The binder, an antibody Fv, covered a largely hydrophobic stretch of β-strands, with adjoining loops and a little helix, on the RCK C-terminal domain of MG323, an uncharacterized *Mycoplasma genitalium* protein.

Target: HGLENEIINLGNEIIFIRSAVNNKAFFNKRLEEINFRQNTDANIISIMRSNKTVVFPLGPNTEIQPGDIITAVCQQKSLNKYLNYINP

Starting Fv: VH: EVQLVESGGGVVQPGGSLRLSCAASGFTFIGLLTSWIRQAPGKGLEWVSGIIVVLGETYYRDSVKGRFTISRDNSRKTLYLQMNSLRAEDTAVYYCARADLDPSGSLAMAYWGQGTTVTVSS VL: DIVMTQTPLSLPVTPGEPASISCRSNQDLLFLKDNNDLEWYLQKPGQSPRLLIYKASNRASGVPDRFSGSGAGTDFTLRISRVEAEDVGVYYCMQNLQFPYTFGQGTKVDIK

The predicted pose of the binder on its target:
């Protein structure tokens, strides 16, 4: 499996998703450059680097790196849009 | 080191108002869901209200809708519960409880304050 | 609202023996494929509630392995394999499938 997802319901189909980023188009791109919220309807909350360091708070200049695991929140109906964007 | 502290409880007459506060300290992650849970004397636990901080969305049990308002300050370290038009049945210990995203992946309400007591009596 | 029903409401125990508490919901608590949105809490005398189990079967951090949760859908069980004196208190199940979250009535566990 090239994708690791952990999906947690908070209630009323509001979900938090922890997932690895495998879309190579994102590597070394700033969050501002990838328009994450517009393309996913999700809010990215934090990034865990491969060395287990957590990046929070996030800014527009924060870069996605190989090995990153992101945590995001969205409605369940947006789950597939989110997954298709981060791991097409 | 991780601490939630409720305050603002007291004795009020029916129809009165109180504002409860829940101050958070020592957390390294943003609180994702914070709730108010109450317990009437000799009774069980009852969820009252909650806020999903990153969305700003608030939820209430039906018996308090329109009377209670949950909110937070801009620092996201203090949660409030404004309680208006208080009734005798609102008498309880009020706890705040917080779900964080920790490294183990738990989002359940793992962090609880000590509670603050609200008494509504004539 | 989802109604949670616990049995028994009172459970006298002898230290060293097993104990079980049942929790039933009036709605299926399954979220997606395998996630049952059911939690267990313990409130010891004079204390705030403490999370024991989340997603029906996962122990929270720091909870002894004598506590286990099982069940799916509408029927759930909390088991204590060997009760210790420190385990006295009131146990609650709670659903977090939808708002408002709702608790069972509680099961008071006490030493005989």
């Amino acid at each position: 499996h090239g994708l690791e997802n952990e999906i947690i319901n908070l209630g009323n189909e509001i979900i938090f998703i922890r997932s690895a980023v495998n879309n190579k188009a994102f590597f070394n791109k700033r969050l501002e450059e990838i328009n994450f919220r517009q393309n996913t309807d999700a809010n990215i909350i934090s990034i865990m680097r491969s060395n287990k360091t957590v990046v929070f708070p996030l800014g527009p200049n924060t870069e996605i790196q190989p090995g990153d695991i992101i945590t995001a929140v969205c409605q369940q109906k947006s789950l597939n849009k989110y997954l298709n964007y981060i791991n097409p | 080191e991780v601490q939630l502290v409720e305050s603002g409880g007291g004795v009020v007459q029916p129809g009165g108002s109180l504002r409860l506060s829940c101050a958070a300290s020592g957390f390294t992650f943003i609180g994702l869901l914070t709730s108010w849970i109450r317990q009437a004397p000799g009774k069980g636990l009852e969820w009252v209200s909650g806020i999903i901080v990153v969305l700003g969305e608030t939820y209430y049990r039906d018996s308090v809708k329109g009377r209670f308002t949950i909110s937070r300050d801009n620092s996201r370290k203090t949660l409030y519960l404004q309680m208006n038009s208080l009734r005798a049945e609102d008498t309880a210990v009020y706890y705040c409880a917080r779900a964080d995203l920790d490294p183990s992946g738990s989002l359940a309400m793992a962090y609880w304050g000590q509670g603050t007591t609200v008494t509504v009596s004539s | 609202d989802i109604v949670m029903t616990q049995t028994p409401l009172s459970l006298p125990v002898t230290p060293g023996e097993p104990a079980s508490i049942s929790c039933r919901s009036n709605q299926d608590l399954l979220f997606l494929k395998d996630n049952n949105d059911l939690e267990w809490y313990l409130q010891k005398p004079g204390q705030s509630p403490r999370l024991l189990i989340y997603k029906a079967s996962n122990r929270a951090s720091g909870v002894p392995d004598r506590f286990s949760g099982s069940g799916a859908g509408t029927d759930f069980t909390l088991r204590i394999s060997r009760v210790e004196a420190e385990d006295v208190g009131v146990y609650y199940c709670m659903q977090n499938l939808q708002f408002p979250y709702t608790f069972g009535q509680g099961t008071k566990v006490d030493i005989k």

All structures and shifts in binding described here came from computation, and none was checked by experiment. Binder residues are labelled VH or VL and numbered sequentially along each chain; unlabelled residues belong to the target.

## Variant 1: VH 99

Isoleucine in place of VH Ala99, in CDR-H3, improved predicted binding. Alanine had made no steady contact, whereas isoleucine grazed Leu10, perhaps filling space beside that hydrophobic residue. Elsewhere, VH Leu107 reached Glu6 and VL Asn96 hydrogen-bonded to the Asn9 backbone. This became the current lead.

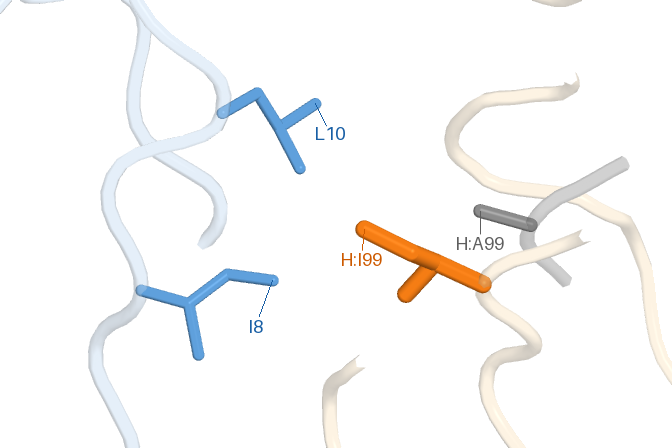
Isoleucine in place of VH Ala99 near Ile8 and Leu10, with the old side chain gray, the new one orange and target residues blue. Only one of the repeated predictions is pictured each time, with dashes for its possible hydrogen bonds; the description keeps to bonds found in a majority of the models.

## Variant 2: VH 103, VL 31

With methionine in place of VH Pro103 (CDR-H3) and leucine in place of VL Phe31 (CDR-L1), predicted binding was unchanged. Methionine lay against Arg18 and Met48, where proline had only brushed Arg18. The smaller leucine kept Asn9 and Gln76 but lost Glu13 and Ile15, so gain and loss may have cancelled.

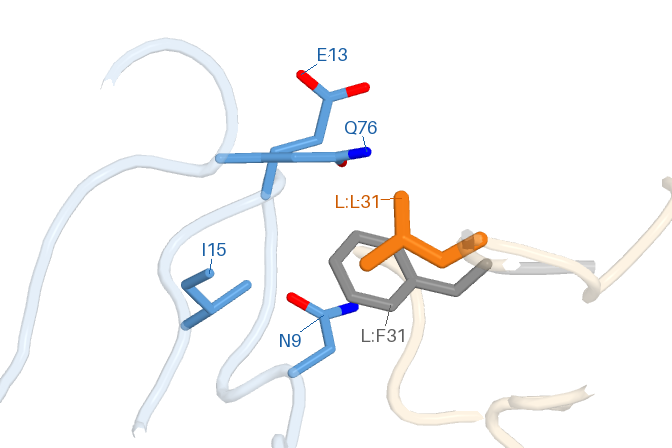
Leucine in place of VL Phe31, with Asn9, Glu13, Ile15 and Gln76.

## Variant 3: VH 107

Isoleucine in place of VH Leu107, in CDR-H3, scored level with the current lead. It kept Ile8 but gave up Glu6, and the VL Asn96 hydrogen bond disappeared. Either isomer apparently suited Ile8.

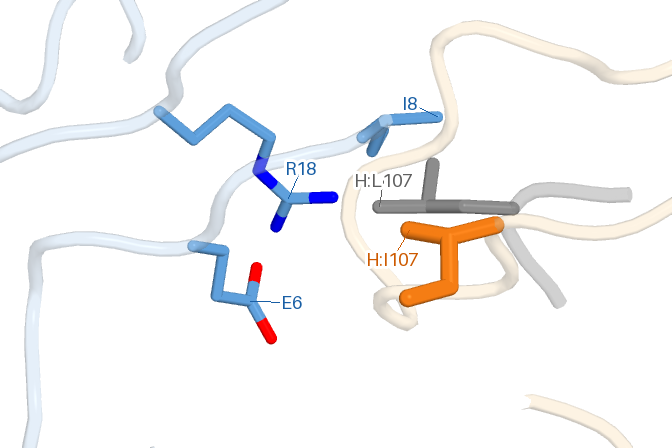
Isoleucine in place of VH Leu107, with Glu6, Ile8 and Arg18.

## Variant 4: VH 32

Phenylalanine in place of VH Leu32, in CDR-H1, left predicted binding unchanged. The ring stayed on Phe16 and traded Leu10 for Ile45, one hydrophobic neighbor for another.

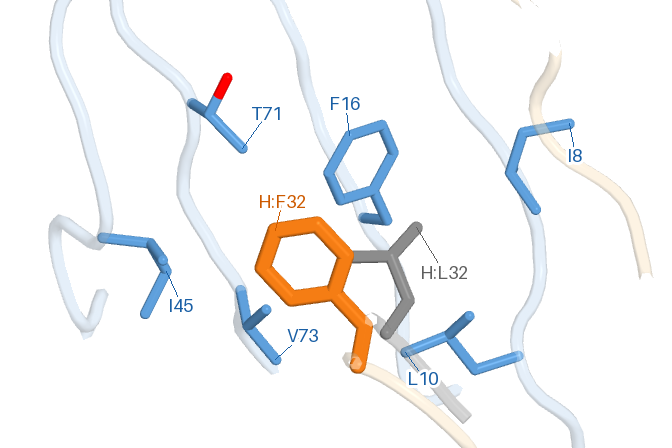
Phenylalanine in place of VH Leu32, with Leu10, Phe16 and Ile45.

## Variant 5: VL 97

Tyrosine in place of VL Leu97, in CDR-L3, was predicted to bind about equally well. Both residues hydrogen-bonded to Asn9 and Asn12 through their own backbone, which probably explained the indifference.

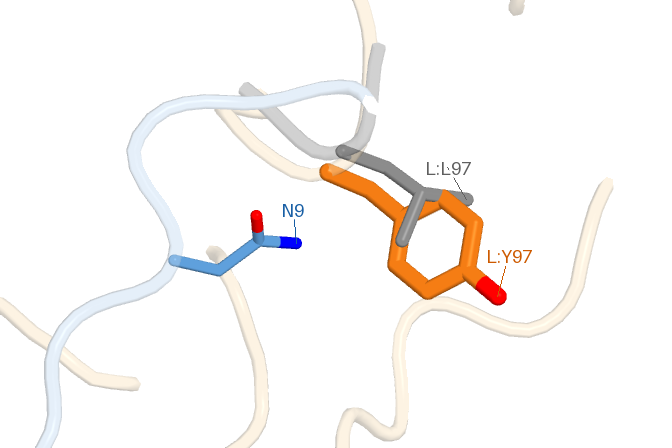
Tyrosine in place of VL Leu97, beside Asn9.

## Variant 6: VH 33, 102; VL 97, 101

This variant had phenylalanine in place of VH Leu33, glutamine in place of VH Asp102, alanine in place of VL Leu97 and methionine in place of VL Tyr101. Predicted binding was sharply reduced, and no reliable complex emerged. The original VH residues had only skimmed Leu10 and Arg18, respectively. Methionine could not replicate the hydrogen bond from VL Tyr101 to the Leu10 backbone, but no single cause was isolated.

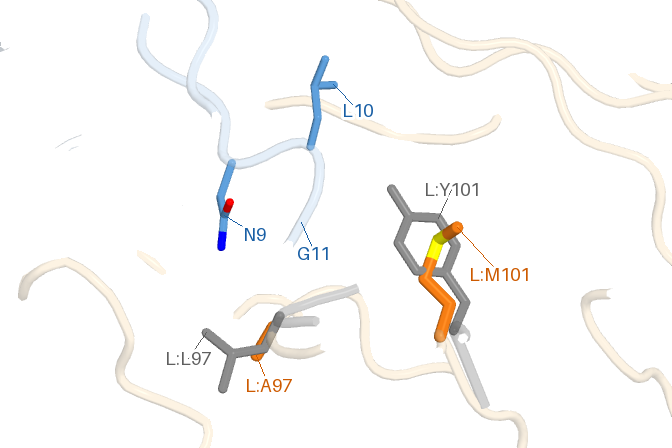
Alanine in place of VL Leu97 and methionine in place of VL Tyr101, overlaid on the earlier pose near Asn9, Leu10 and Gly11.

## Variant 7: VL 37, 98

Serine in place of VL Asp37 (CDR-L1) and histidine in place of VL Gln98 (CDR-L3) together scored above the current lead, and both were carried forward. Serine lost aspartate's hydrogen bond to Asn9, and histidine brushed only Asn12, where glutamine had also brushed Gly11. The benefit may have been indirect: VL Asn35 gained a hydrogen bond to the Ile7 backbone, and the VL Asn96 backbone bonded to Asn9.

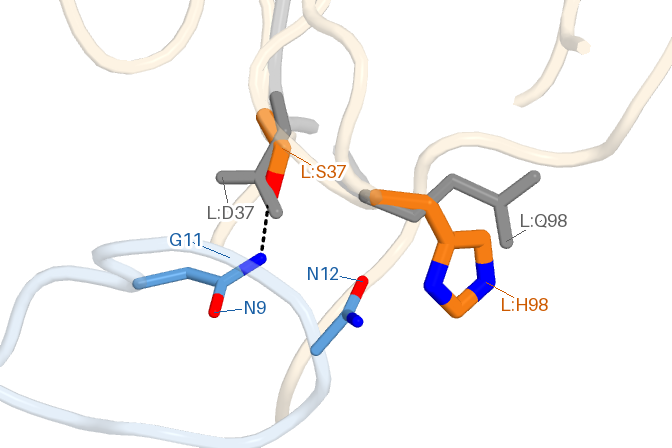
Serine in place of VL Asp37 and histidine in place of VL Gln98, with Asn9, Gly11 and Asn12.

## Variant 8: VH 59, 107; VL 31, 32

Phenylalanine in place of VH Tyr59, glycine in place of VH Leu107, arginine in place of VL Phe31 and glycine in place of VL Leu32 reduced predicted binding. The new phenylalanine settled on Ile14. Arginine exchanged packing on Asn9, Ile15 and Gln76 for a hydrogen bond to Asn9 and a salt bridge to Glu13. The glycines surrendered packing on Ile8 and Phe16 (VH) and Ile7 (VL), a loss the polar gains seemingly could not offset.

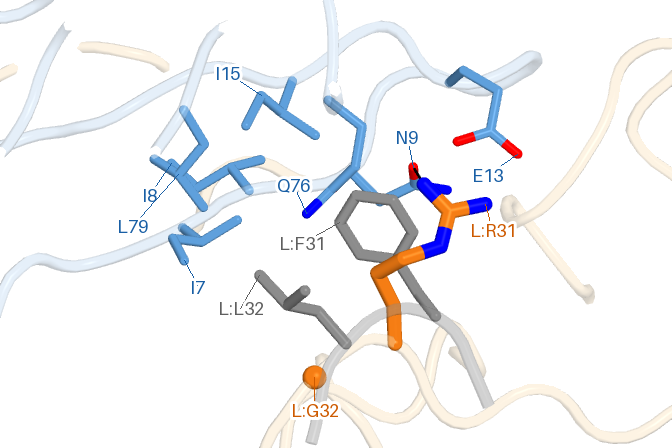
Arginine in place of VL Phe31 and glycine in place of VL Leu32, with Ile7, Asn9, Glu13 and Ile15.

## Variant 9: VH 29, 103; VL 31, 99

With glycine in place of VH Phe29, glutamate in place of VH Pro103, leucine in place of VL Phe31 and leucine in place of VL Phe99, the design scored far below the current lead. No dependable pose was found. The changes removed rings from Val54 and Phe56 (VH Phe29), Ile15 (VL Phe31) and Leu10 through Asn12 (VL Phe99), and put a charge where proline had met Met48 and Val54. Their combined cost was plausibly too great.

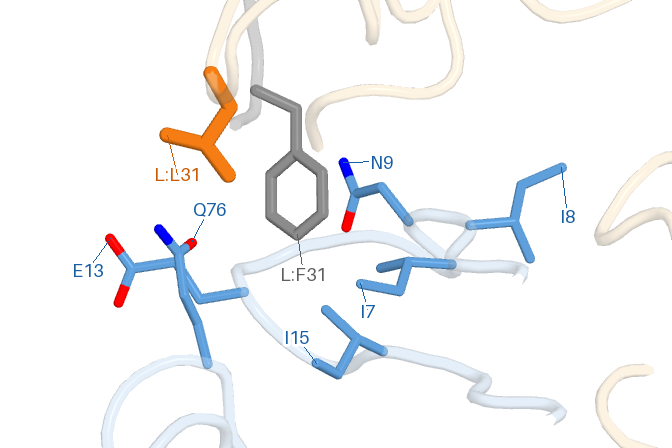
Leucine in place of VL Phe31, overlaid on the earlier pose near Asn9, Ile15 and Gln76.

## Variant 10: VL 97

Tyrosine in place of VL Leu97, now on the newer lead, again left predicted binding unchanged. The backbone bonds to Asn9 and Asn12 persisted, and neighboring VL His98 moved onto Asn12.

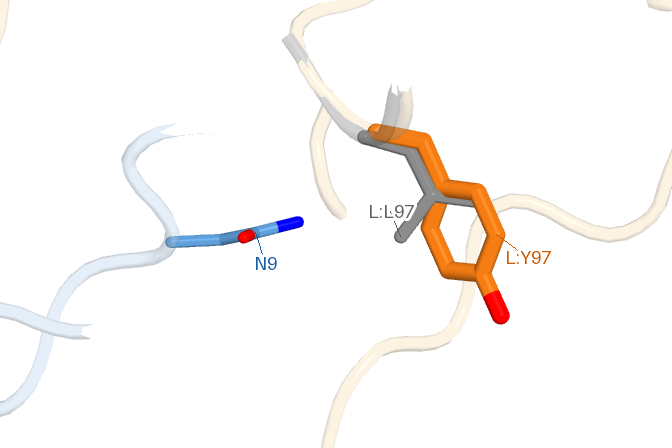
Tyrosine in place of VL Leu97, next to Asn9.

## Variant 11: VH 28; VL 55, 97, 101

Leucine in place of VH Thr28, isoleucine in place of VL Lys55, threonine in place of VL Leu97 and leucine in place of VL Tyr101 scored about even with the current lead. VH Leu28 found new contact with Val54, and VL Ile55 stayed on Ile8. Hydrogen bonds from VL 55, 97 and 101 to Ile7, Asn9 and Leu10, respectively, vanished. Added packing may have compensated, and the VL Tyr101 bond appeared dispensable here.

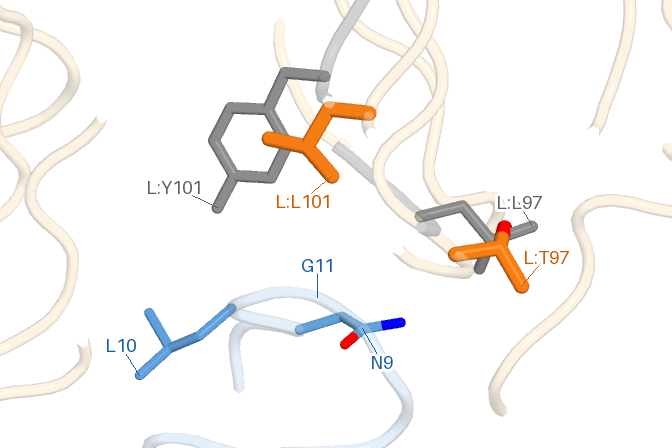
Threonine in place of VL Leu97 and leucine in place of VL Tyr101, with Asn9, Leu10 and Gly11.

## Variant 12: VH 106

Predicted binding was unchanged with isoleucine in place of VH Ser106, in CDR-H3. Neither residue touched the target consistently. Its loop neighbors gained contacts with Arg18 and Phe56, while a VL Asn96 hydrogen bond was lost.

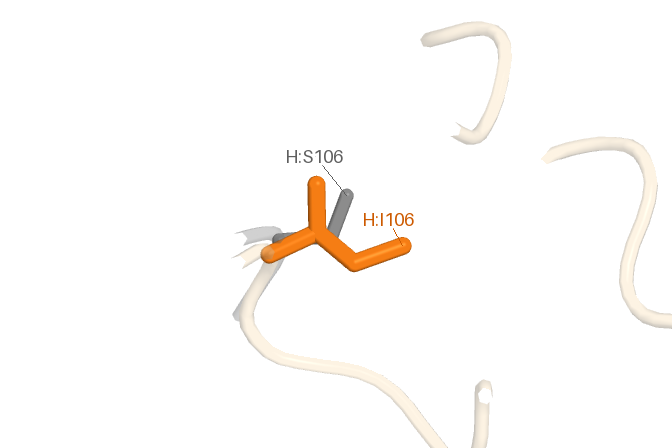
Isoleucine in place of VH Ser106, with no target residue close enough to draw.

## Variant 13: VH 29, VL 101

Lysine in place of VH Phe29 and proline in place of VL Tyr101 were predicted to bind far worse, leaving no credible pose. Lysine brought charge to the position facing hydrophobic Val54 and Phe56. Proline removed the ring and hydroxyl that had engaged Leu10 and might have distorted CDR-L3. Either could have been responsible.

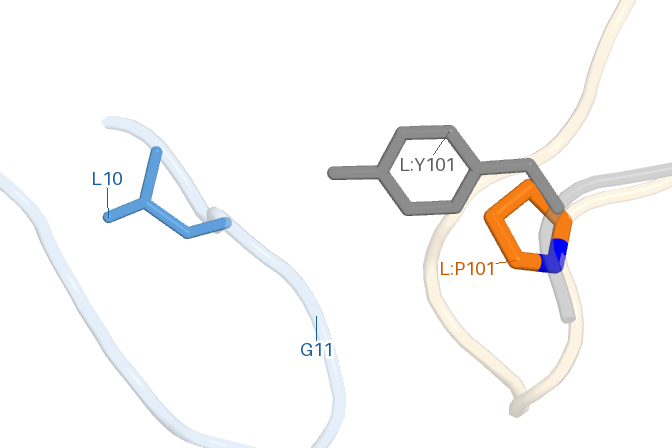
Proline in place of VL Tyr101, overlaid on the earlier pose near Leu10 and Gly11.

## Variant 14: VH 33, 59, 106; VL 97

Tyrosine in place of VH Leu33, tryptophan in place of VH Tyr59, isoleucine in place of VH Ser106 and tyrosine in place of VL Leu97 improved predicted binding, and this became the current lead. VH Tyr33 and Trp59 rested against Leu10 and Asn12, respectively, turning glancing contacts into firm ones. VH Ile106 remained clear of the target, and VL Tyr97 kept its backbone bonds. Those last two changes had been neutral alone, which pointed to the larger VH rings without proving it.

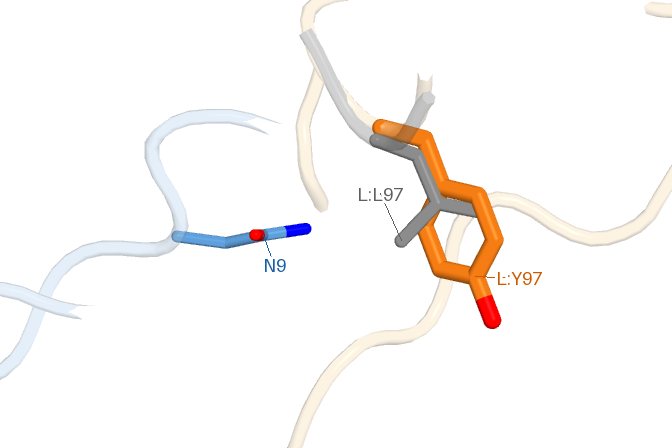
Tyrosine in place of VL Leu97, shown with Asn9.

## Variant 15: VH 99

Alanine in place of VH Ile99 scored below the current lead. The light touch on Leu10 disappeared, as did packing by VH Leu101 on Phe56 and VH Pro103 on Arg18. Mirroring the first variant, this suggested that isoleucine helped position CDR-H3.

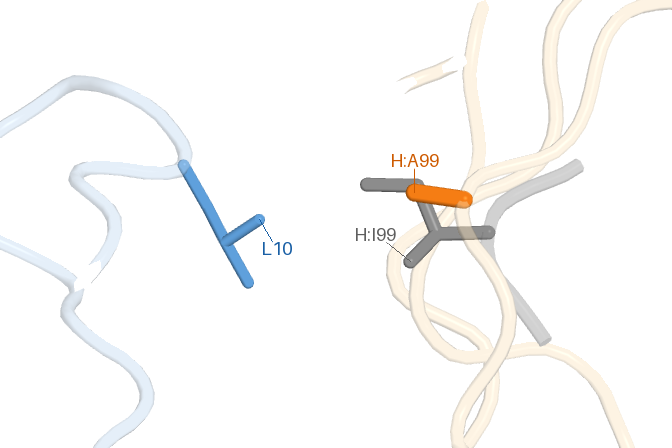
Alanine in place of VH Ile99, near Leu10.

## Variant 16: VH 52, 103; VL 32, 37

Asparagine in place of VH Ile52, tryptophan in place of VH Pro103, serine in place of VL Leu32 and glutamine in place of VL Ser37 greatly reduced predicted binding. The complex could not be modelled reliably. Polar residues replaced those covering Leu10 and Ile14 (VH Ile52) and Ile7 (VL Leu32). Tryptophan might have crowded Arg18, Met48 and Val54, and glutamine might have disturbed the hydrogen bond serine had by then formed with Asn9.

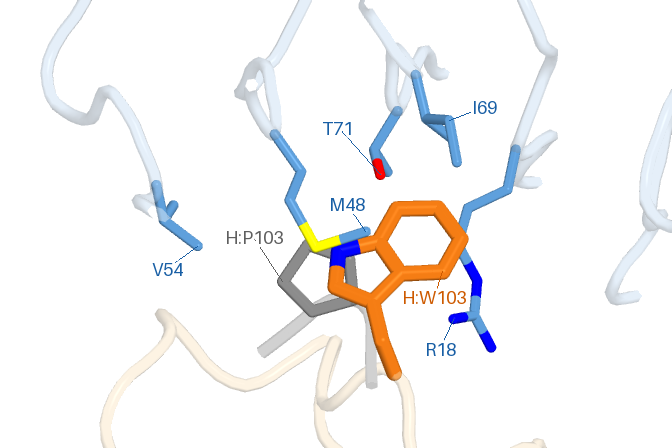
Tryptophan in place of VH Pro103, overlaid on the earlier pose near Arg18, Met48 and Val54.

## Variant 17: VL 32, 98

With serine in place of VL Leu32 and glutamine in place of VL His98, the Fv was predicted to bind worse. Serine lost Ile7, and glutamine merely skimmed Gly11 and Asn12, where histidine had sat against Asn12. Both losses could have contributed.

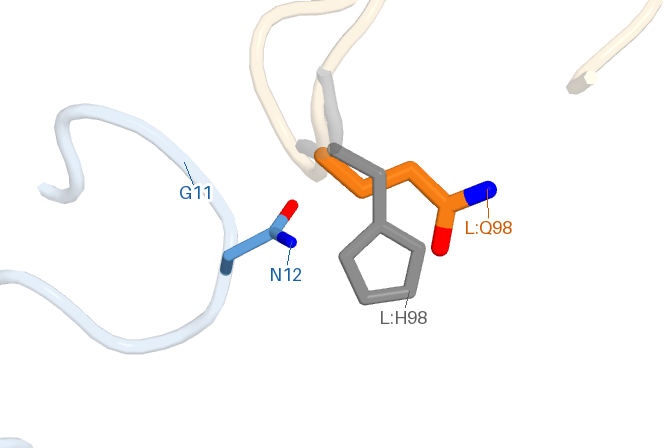
Glutamine in place of VL His98, with Gly11 and Asn12.

## Variant 18: VH 55

Proline in place of VH Leu55, in CDR-H2, improved predicted binding and was kept. Proline left Val73 and only grazed Asn43, so its own contacts did not explain the result. It may have reshaped the loop: VH Ile52 and Tyr33 reached Phe16 and VH Val53 reached Ile45, although some other packing was lost.

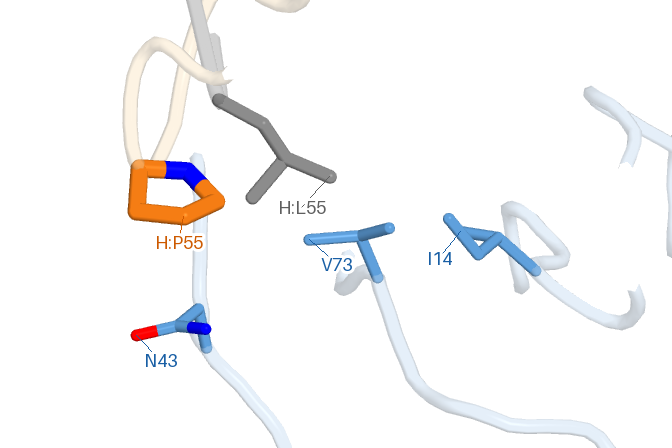
Proline in place of VH Leu55, with Ile14, Asn43 and Val73.

## What the predictions favored

Variant 18 was the best design, with a confidently modelled interface and predicted binding far above the start. It carried VH Tyr33, Pro55, Trp59, Ile99 and Ile106, and VL Ser37, Tyr97 and His98.

Final Fv: VH: EVQLVESGGGVVQPGGSLRLSCAASGFTFIGLYTSWIRQAPGKGLEWVSGIIVVPGETWYRDSVKGRFTISRDNSRKTLYLQMNSLRAEDTAVYYCARIDLDPSGILAMAYWGQGTTVTVSS VL: DIVMTQTPLSLPVTPGEPASISCRSNQDLLFLKDNNSLEWYLQKPGQSPRLLIYKASNRASGVPDRFSGSGAGTDFTLRISRVEAEDVGVYYCMQNYHFPYTFGQGTKVDIK

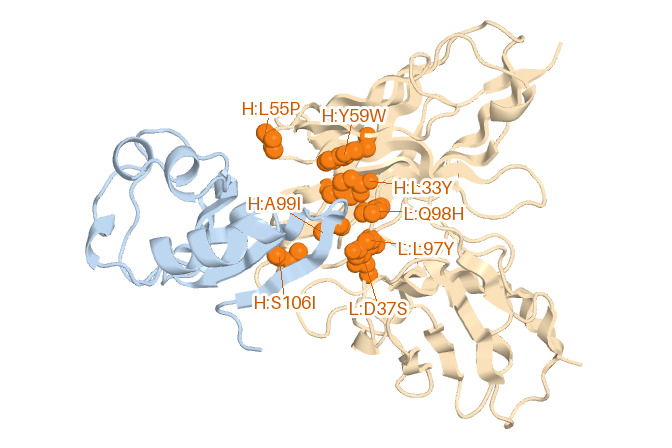
The final complex, with the target pale blue, the binder pale orange and side chains differing from the start as orange spheres.

The predictions favored hydrophobic or aromatic side chains over Leu10, Phe16 and Ile45, supplied by VH 32, 33, 52, 53 and 59. Isoleucine at VH 99 had the clearest individual support, and proline beat leucine at VH 55. In the final model, VH Ile106 also covered Ile8 and Phe16.

Along Ile7 to Asn12, they favored hydrogen bonds involving backbone atoms, flanked by nonpolar cover from VL Phe31, Leu32 and Phe99. VL 97 tolerated varied side chains, while serine at VL 37 and histidine at VL 98 helped as a pair.

The changes to avoid were small or polar residues at VL 32, loss of the ring at VH 29, and glutamate or tryptophan at VH 103. Each appeared only alongside other changes, so those warnings remained tentative.